# Substitutions in a nanobody against UPF0235 protein EOO59_01235

The site on UPF0235 protein EOO59_01235, from Cytophagales, poses a mixed chemical problem. Two helical stretches and nearby loops present small residues and larger hydrophobic ones alongside a lysine and an arginine, so a binder must cover nonpolar surface while accommodating positive charge. All structures here are computed, and each outcome comes from comparing how predicted interfaces score, with nothing measured.

Target sequence: MTLHLHAKPNARRNQLLPGPDGRWTVRLAAPPQAGQANAELLAFLAGVFGVPKRDVQLLSGHAAPFKKVEIRGLSDEAGTQLLARYGP

Starting nanobody: QVQLVESGGGMVQPGGSLRLSCAASGFTISIYHMAWVRRAPGKGPEWVSTITYNRGYTYYADSVKGRFTISRDNAKNTLYLQMNSLKPEDTALYYCARALEFNYDDGEPVIDYWGQGTQVTVSS

The two are predicted to dock like this:
Amino acid sequence: MTLHLHAKPNARRNQLLPGPDGRWTVRLAAPPQAGQANAELLAFLAGVFGVPKRDVQLLSGHAAPFKKVEIRGLSDEAGTQLLARYGP
Amino acid sequence: QVQLVESGGGMVQPGGSLRLSCAASGFTISIYHMAWVRRAPGKGPEWVSTITYNRGYTYYADSVKGRFTISRDNAKNTLYLQMNSLKPEDTALYYCARALEFNYDDGEPVIDYWGQGTQVTVSS
């Protein structure tokens, strides 16, 4: 499954929220520098989807707030159901 | 409405075994990570175990590893904790908990709903 995310570092806690146009916003309890926010994002998503960290890969946006992430070992159906837990 | 109802607690001698159950209603556990947390007398909450929504991973606090086994039956909408080789320090109120996510490195959950708890007492 592939996600398009708007990452917001320096948050009090990690949080997944619905965003505009069907995108997701991810607030991250990590600073943006030295890849810290990216590492926190991948670890957080591993915990959201219940997959190994090695199966969560950042495909694009390493230095940008808009990120594309692949989650392996997760069907599109299961991923959609798990994301719906965070929706309104 | 979301409910988590624990059962299976009781009094047992050191070295004994108990199996806790947690019946969930108002939601399906199949898409949630689930956890057990305990509260000993006069202490704050202590995480015990986490199981992922798909049973891909199980995590245990160091104090219970090798003695406790978490499991789930999604068809029955029920979470279990098998507790073997019980010790007096395992005496606590045991809570079933629902989690949206967990810390991948240590297994500690981010809990959004708690049960009322079932008492486990281990004494001679």

Numbering runs sequentially along each chain, not by an antibody scheme. Each candidate is compared with the parent, meaning the best design so far.

## L to D at position 100

Binder L100, in CDR3, lies against target R85 and Y86 and hydrogen bonds to both through its backbone. With aspartate, computed binding goes down. The candidate has no reliable pose, but burying a carboxylate plausibly costs more than the nearby arginine repays.

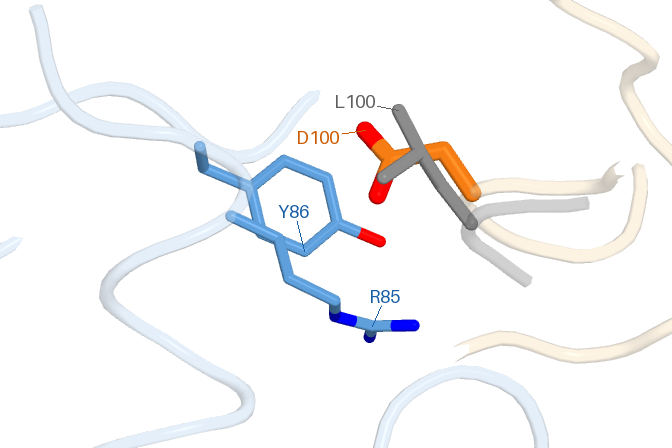
L to D at position 100, overlaid on the parent's pose, with the old side chain gray, the new one orange and target R85 and Y86 blue. Only one of the repeated predictions is pictured each time, with dashes for its possible hydrogen bonds; the discussion ignores those that don't recur across predictions.

## E to Q at position 101

Binder E101 touches target F44 and V48 and hydrogen bonds to Y86. Glutamine is predicted to be harmful, and the nanobody's placement becomes uncertain. The two side chains are similar in size, so the carboxylate probably matters, perhaps as the better acceptor for the tyrosine hydroxyl.

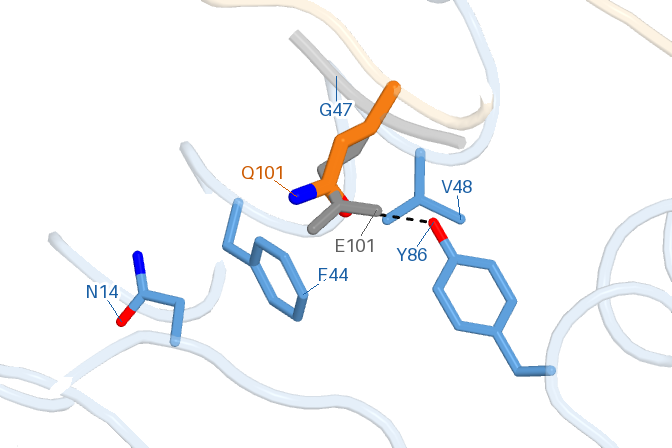
E to Q at position 101, near target F44, V48 and Y86.

## Y to P at position 104

In CDR3, Y104 rests on target A46, P52 and K53 and hydrogen bonds to the K53 backbone. With proline, the modelled interface improves greatly, and this candidate becomes the parent.

Proline gives up the hydrogen bond and settles against target A43, A46 and K53, while binder D105 gains a salt bridge to K53. A compact, rigid ring likely suits the shallow alanine surface and helps aim the neighbouring aspartate at the lysine. Part of a substitution's value can therefore lie in what it lets the next residue do.

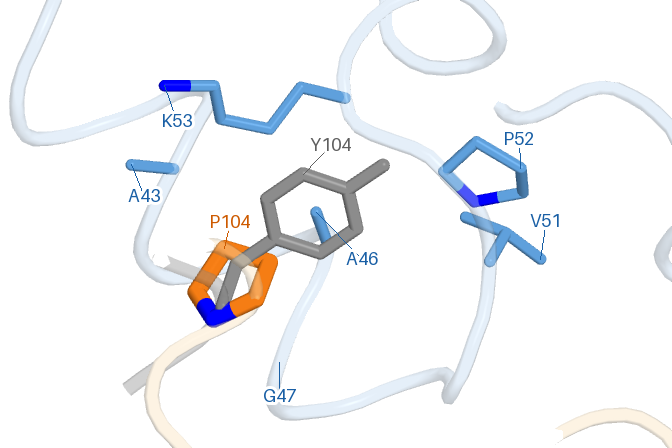
Y to P at position 104, with target A43, A46, P52 and K53.

## P to L at position 104

Leucine replaces the proline that now meets target A43, A46 and K53. Computed binding goes down sharply, so proline stays. No dependable pose emerges, which suggests that hydrophobicity alone is insufficient here.

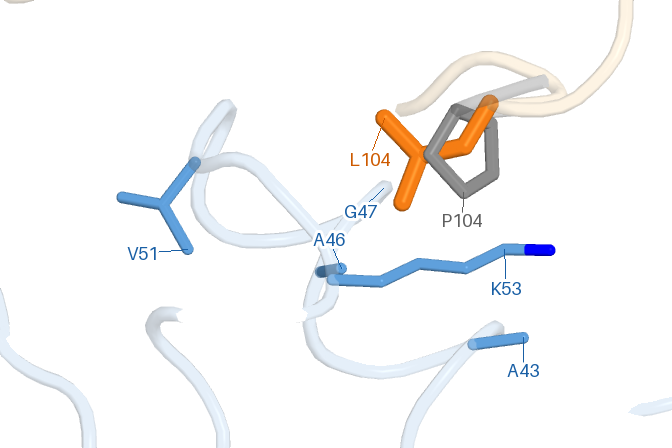
P to L at position 104, facing target A43, A46 and K53.

## D to S at position 106

Binder D106, in CDR3, makes no consistent contact with the target. Serine is predicted to be helpful and is carried forward. It has no consistent contact either, so the contacts leave this gain unexplained.

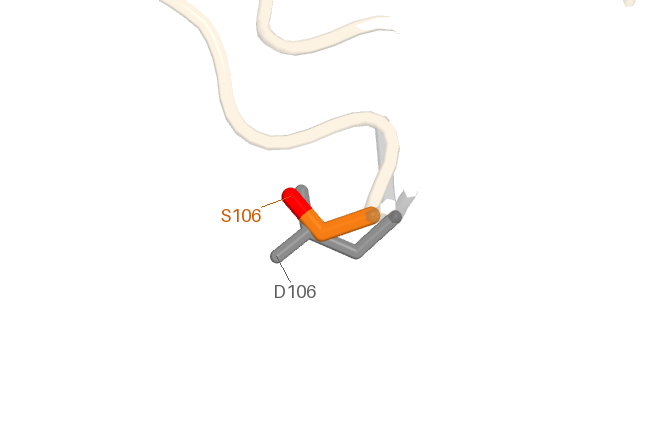
D to S at position 106, with no target residue close enough to draw.

## Y to T at position 32

In CDR1, Y32 leans on target R85. The modelled interface deteriorates badly with threonine, leaving no trustworthy pose. An aromatic ring offers arginine a broad face, possibly with cation–π attraction, which a short side chain cannot supply.

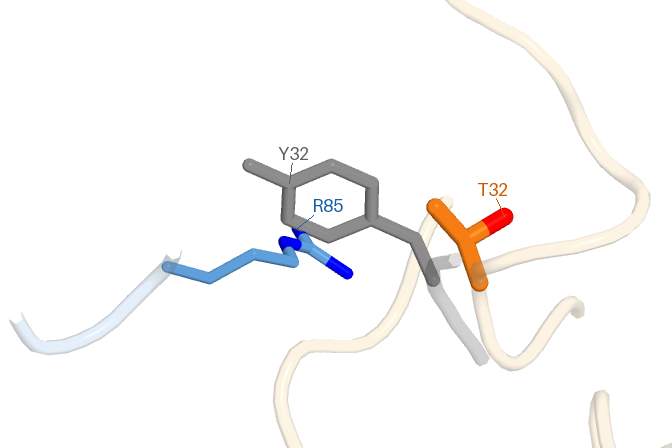
Y to T at position 32, beside target R85.

## T to S at position 52

Binder T52, in CDR2, sits against target G50. With serine, computed binding goes down. Serine only grazes G50, binder Y57 picks up contact with that glycine, and binder F102 loses its packing against target G47. Threonine's methyl group probably fills space beside the glycine and keeps the neighbours seated.

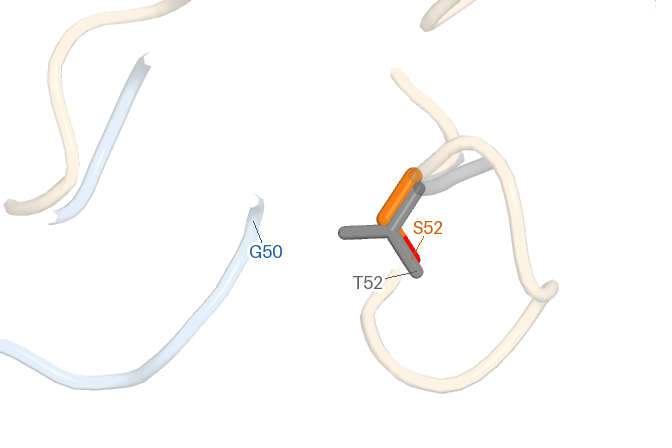
T to S at position 52, next to target G50.

## Y to N at position 57

The parent's Y57, also in CDR2, covers target P52. Asparagine is predicted to be very harmful. It loses the proline contact and merely brushes target G50. Aromatic rings pack well against proline, and losing that pairing is the likely cost.

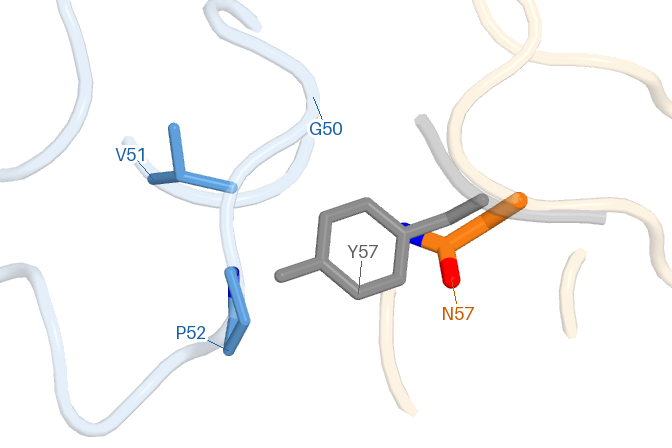
Y to N at position 57, by target G50, V51 and P52.

## T to H at position 52

Histidine takes the place of the threonine touching target G50. The modelled interface deteriorates severely, and the complex cannot be placed with confidence. Together with the serine result, this suggests a tight space where histidine is too bulky and serine too small.

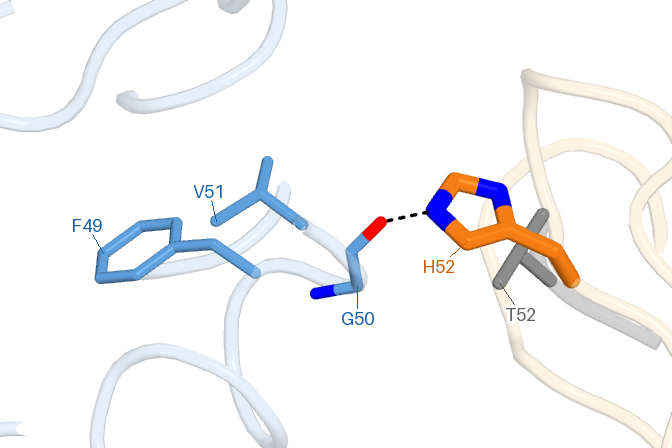
T to H at position 52, with target F49, G50 and V51.

## I to T at position 31

Binder I31, in CDR1, contacts target Q81 and R85, and its backbone hydrogen bonds to R85. Computed binding drops steeply with threonine, and no convincing pose remains. Both residues are β-branched, so the loss probably reflects the smaller, more polar surface offered to the target's long side chains.

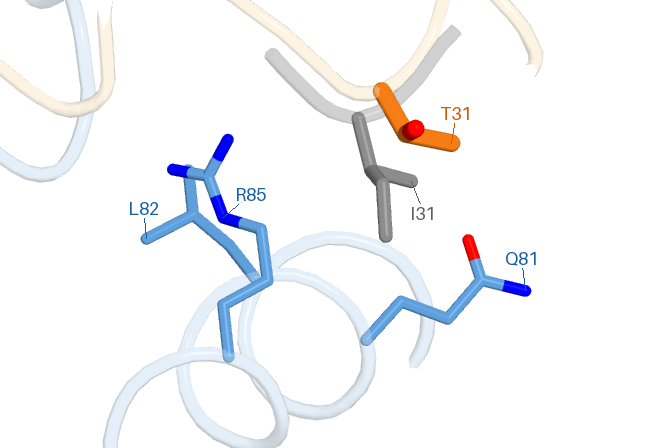
I to T at position 31, near target Q81, L82 and R85.

## Y to V at position 53

In CDR2, Y53 lies against target L82. Valine is predicted to be strongly harmful. It still touches L82, and binder I31 gains contact there too, so the contacts do not readily explain the loss. The larger ring may simply cover this hydrophobic patch better.

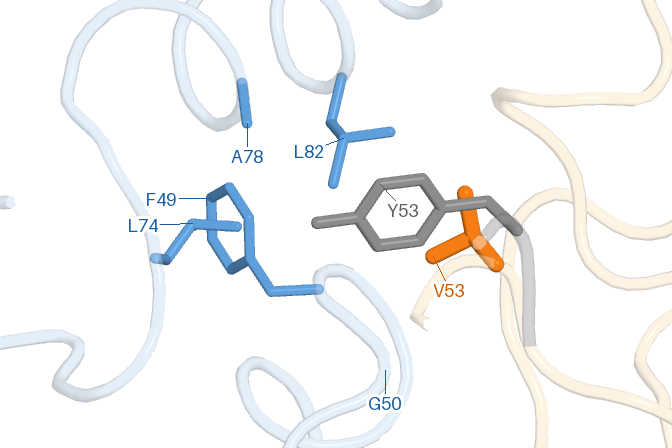
Y to V at position 53, with target F49, A78 and L82.

## Y to F at position 57

This substitution removes the hydroxyl from the binder ring resting on target P52. Computed binding is essentially unchanged, and the parent keeps tyrosine. Phenylalanine preserves the proline contact that asparagine loses, pointing to the ring as the useful part.

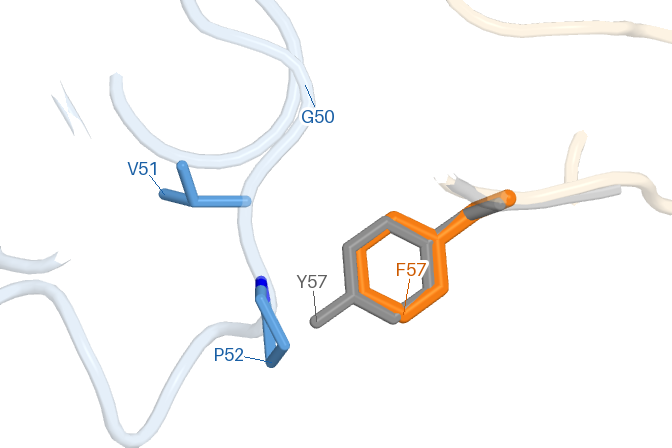
Y to F at position 57, beside target G50, V51 and P52.

## E to D at position 108

Binder E108, in CDR3, has no persistent target contact. Shortening it to aspartate makes the modelled interface deteriorate markedly. Aspartate has no such contact either, so any explanation is speculative, though a change in loop conformation is possible.

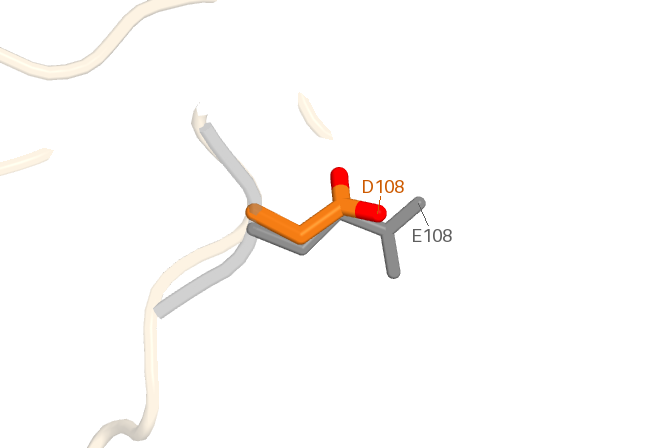
E to D at position 108, with no target residue within drawing distance.

## P to D at position 104

Here a charged residue replaces the proline lying on target A43, A46 and K53. Computed binding falls a long way, with no reliable pose to inspect. Despite the nearby lysine, a carboxylate probably suits the alanine surface poorly, and proline's restraint on the loop is also lost.

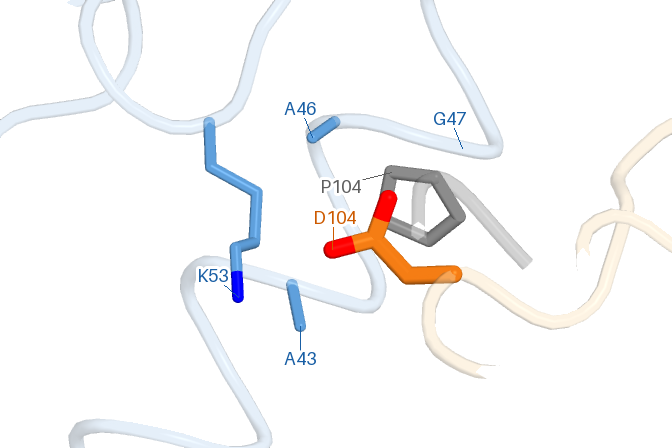
P to D at position 104, overlaid on the parent's pose, with target A43, A46 and K53.

## P to I at position 104

Isoleucine is next in place of proline against target A43, A46 and K53. It is predicted to be harmless, with no clear gain, so proline stays. Isoleucine reaches the same target residues. Its β-branch may provide nonpolar bulk near the backbone and limit flexibility, somewhat as proline's ring does.

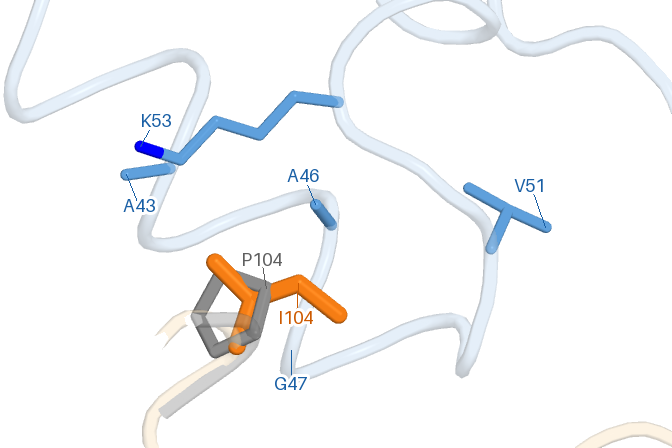
P to I at position 104, facing target A43, A46 and K53.

## P to L at position 104, with serine at 106

Leucine again replaces the proline contacting target A43, A46 and K53, now in the parent carrying S106. Once more the modelled interface deteriorates greatly and the pose is uncertain. Since its isomer isoleucine is tolerated, where the side chain branches seems to matter more than its volume.

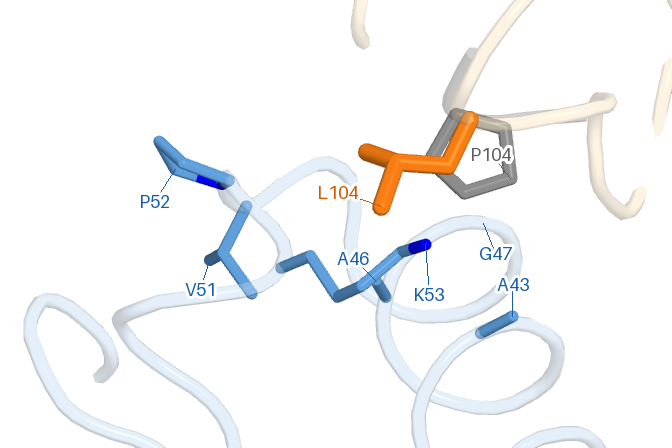
P to L at position 104, near target A43, A46, P52 and K53.

## R to G at position 55

Binder R55, in CDR2, has no regular partner on the target. Computed binding goes up with glycine, and the substitution joins the parent. Glycine gains no steady contact to account for this. It might ease a turn in the loop, or removing positive charge might help near a site bearing lysine and arginine.

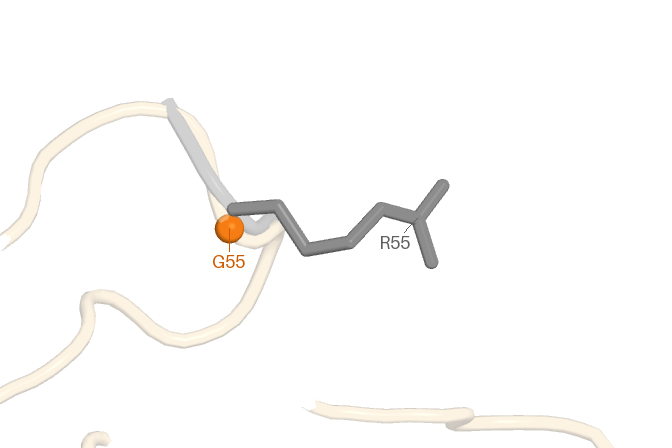
R to G at position 55, with no target residue near enough to show.

## L to T at position 100

Threonine replaces the leucine that touches target R85 and Y86 and bonds to both through its backbone. The modelled interface holds about level, and leucine is retained. Threonine keeps the hydrogen bonds and the Y86 packing but no longer packs against R85. Given the aspartate result, this position seems to need its backbone bonds and an uncharged side chain more than leucine specifically.

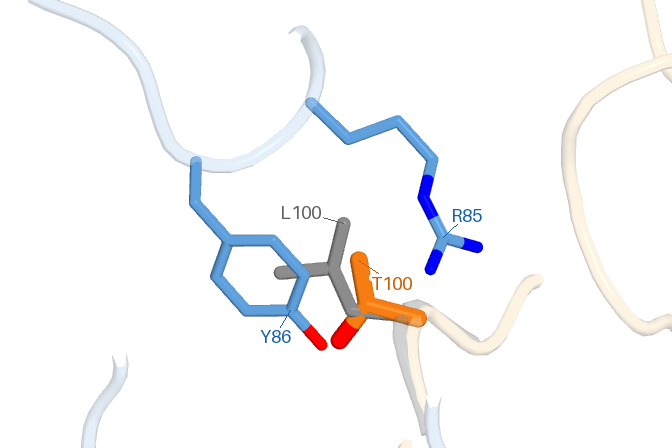
L to T at position 100, beside target R85 and Y86.

## The resulting design and what this target wants

The best design combines Y to P at position 104, D to S at position 106 and R to G at position 55. Its computed binding is far better than that of the start, and its interface is predicted with confidence.

Final sequence: QVQLVESGGGMVQPGGSLRLSCAASGFTISIYHMAWVRRAPGKGPEWVSTITYNGGYTYYADSVKGRFTISRDNAKNTLYLQMNSLKPEDTALYYCARALEFNPDSGEPVIDYWGQGTQVTVSS

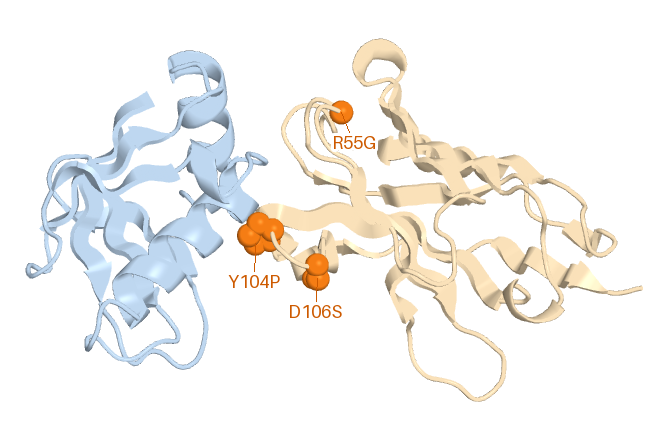
The final complex, with the target pale blue, the binder pale orange and the side chains that differ from the start as orange spheres.

Along the target helix bearing L82, R85 and Y86, the predictions favor hydrophobic isoleucine at binder position 31 and tyrosines at 32 and 53. Position 100 accepts leucine or threonine, while 101 does better with glutamate than with its amide.

Around target G47 to P52, they favor threonine at binder position 52 and an aromatic ring at 57. Binder H33 and F102 also hydrogen bond to the target backbone here, although no candidate tests them.

Over target A43 and A46, the preference is for proline or isoleucine at binder position 104, and in the final design the adjacent D105 pairs with target K53. Away from direct contact, the predictions favor G55, S106 and E108 in the binder.

They argue against trimming the binder's side chains at 31, 32, 53 or 57 to small ones, resizing 52 or shortening 108. They also disfavor aspartate at 100 and tyrosine, leucine or aspartate at 104. A nearby positive charge on the target is not by itself a reason to add an acid.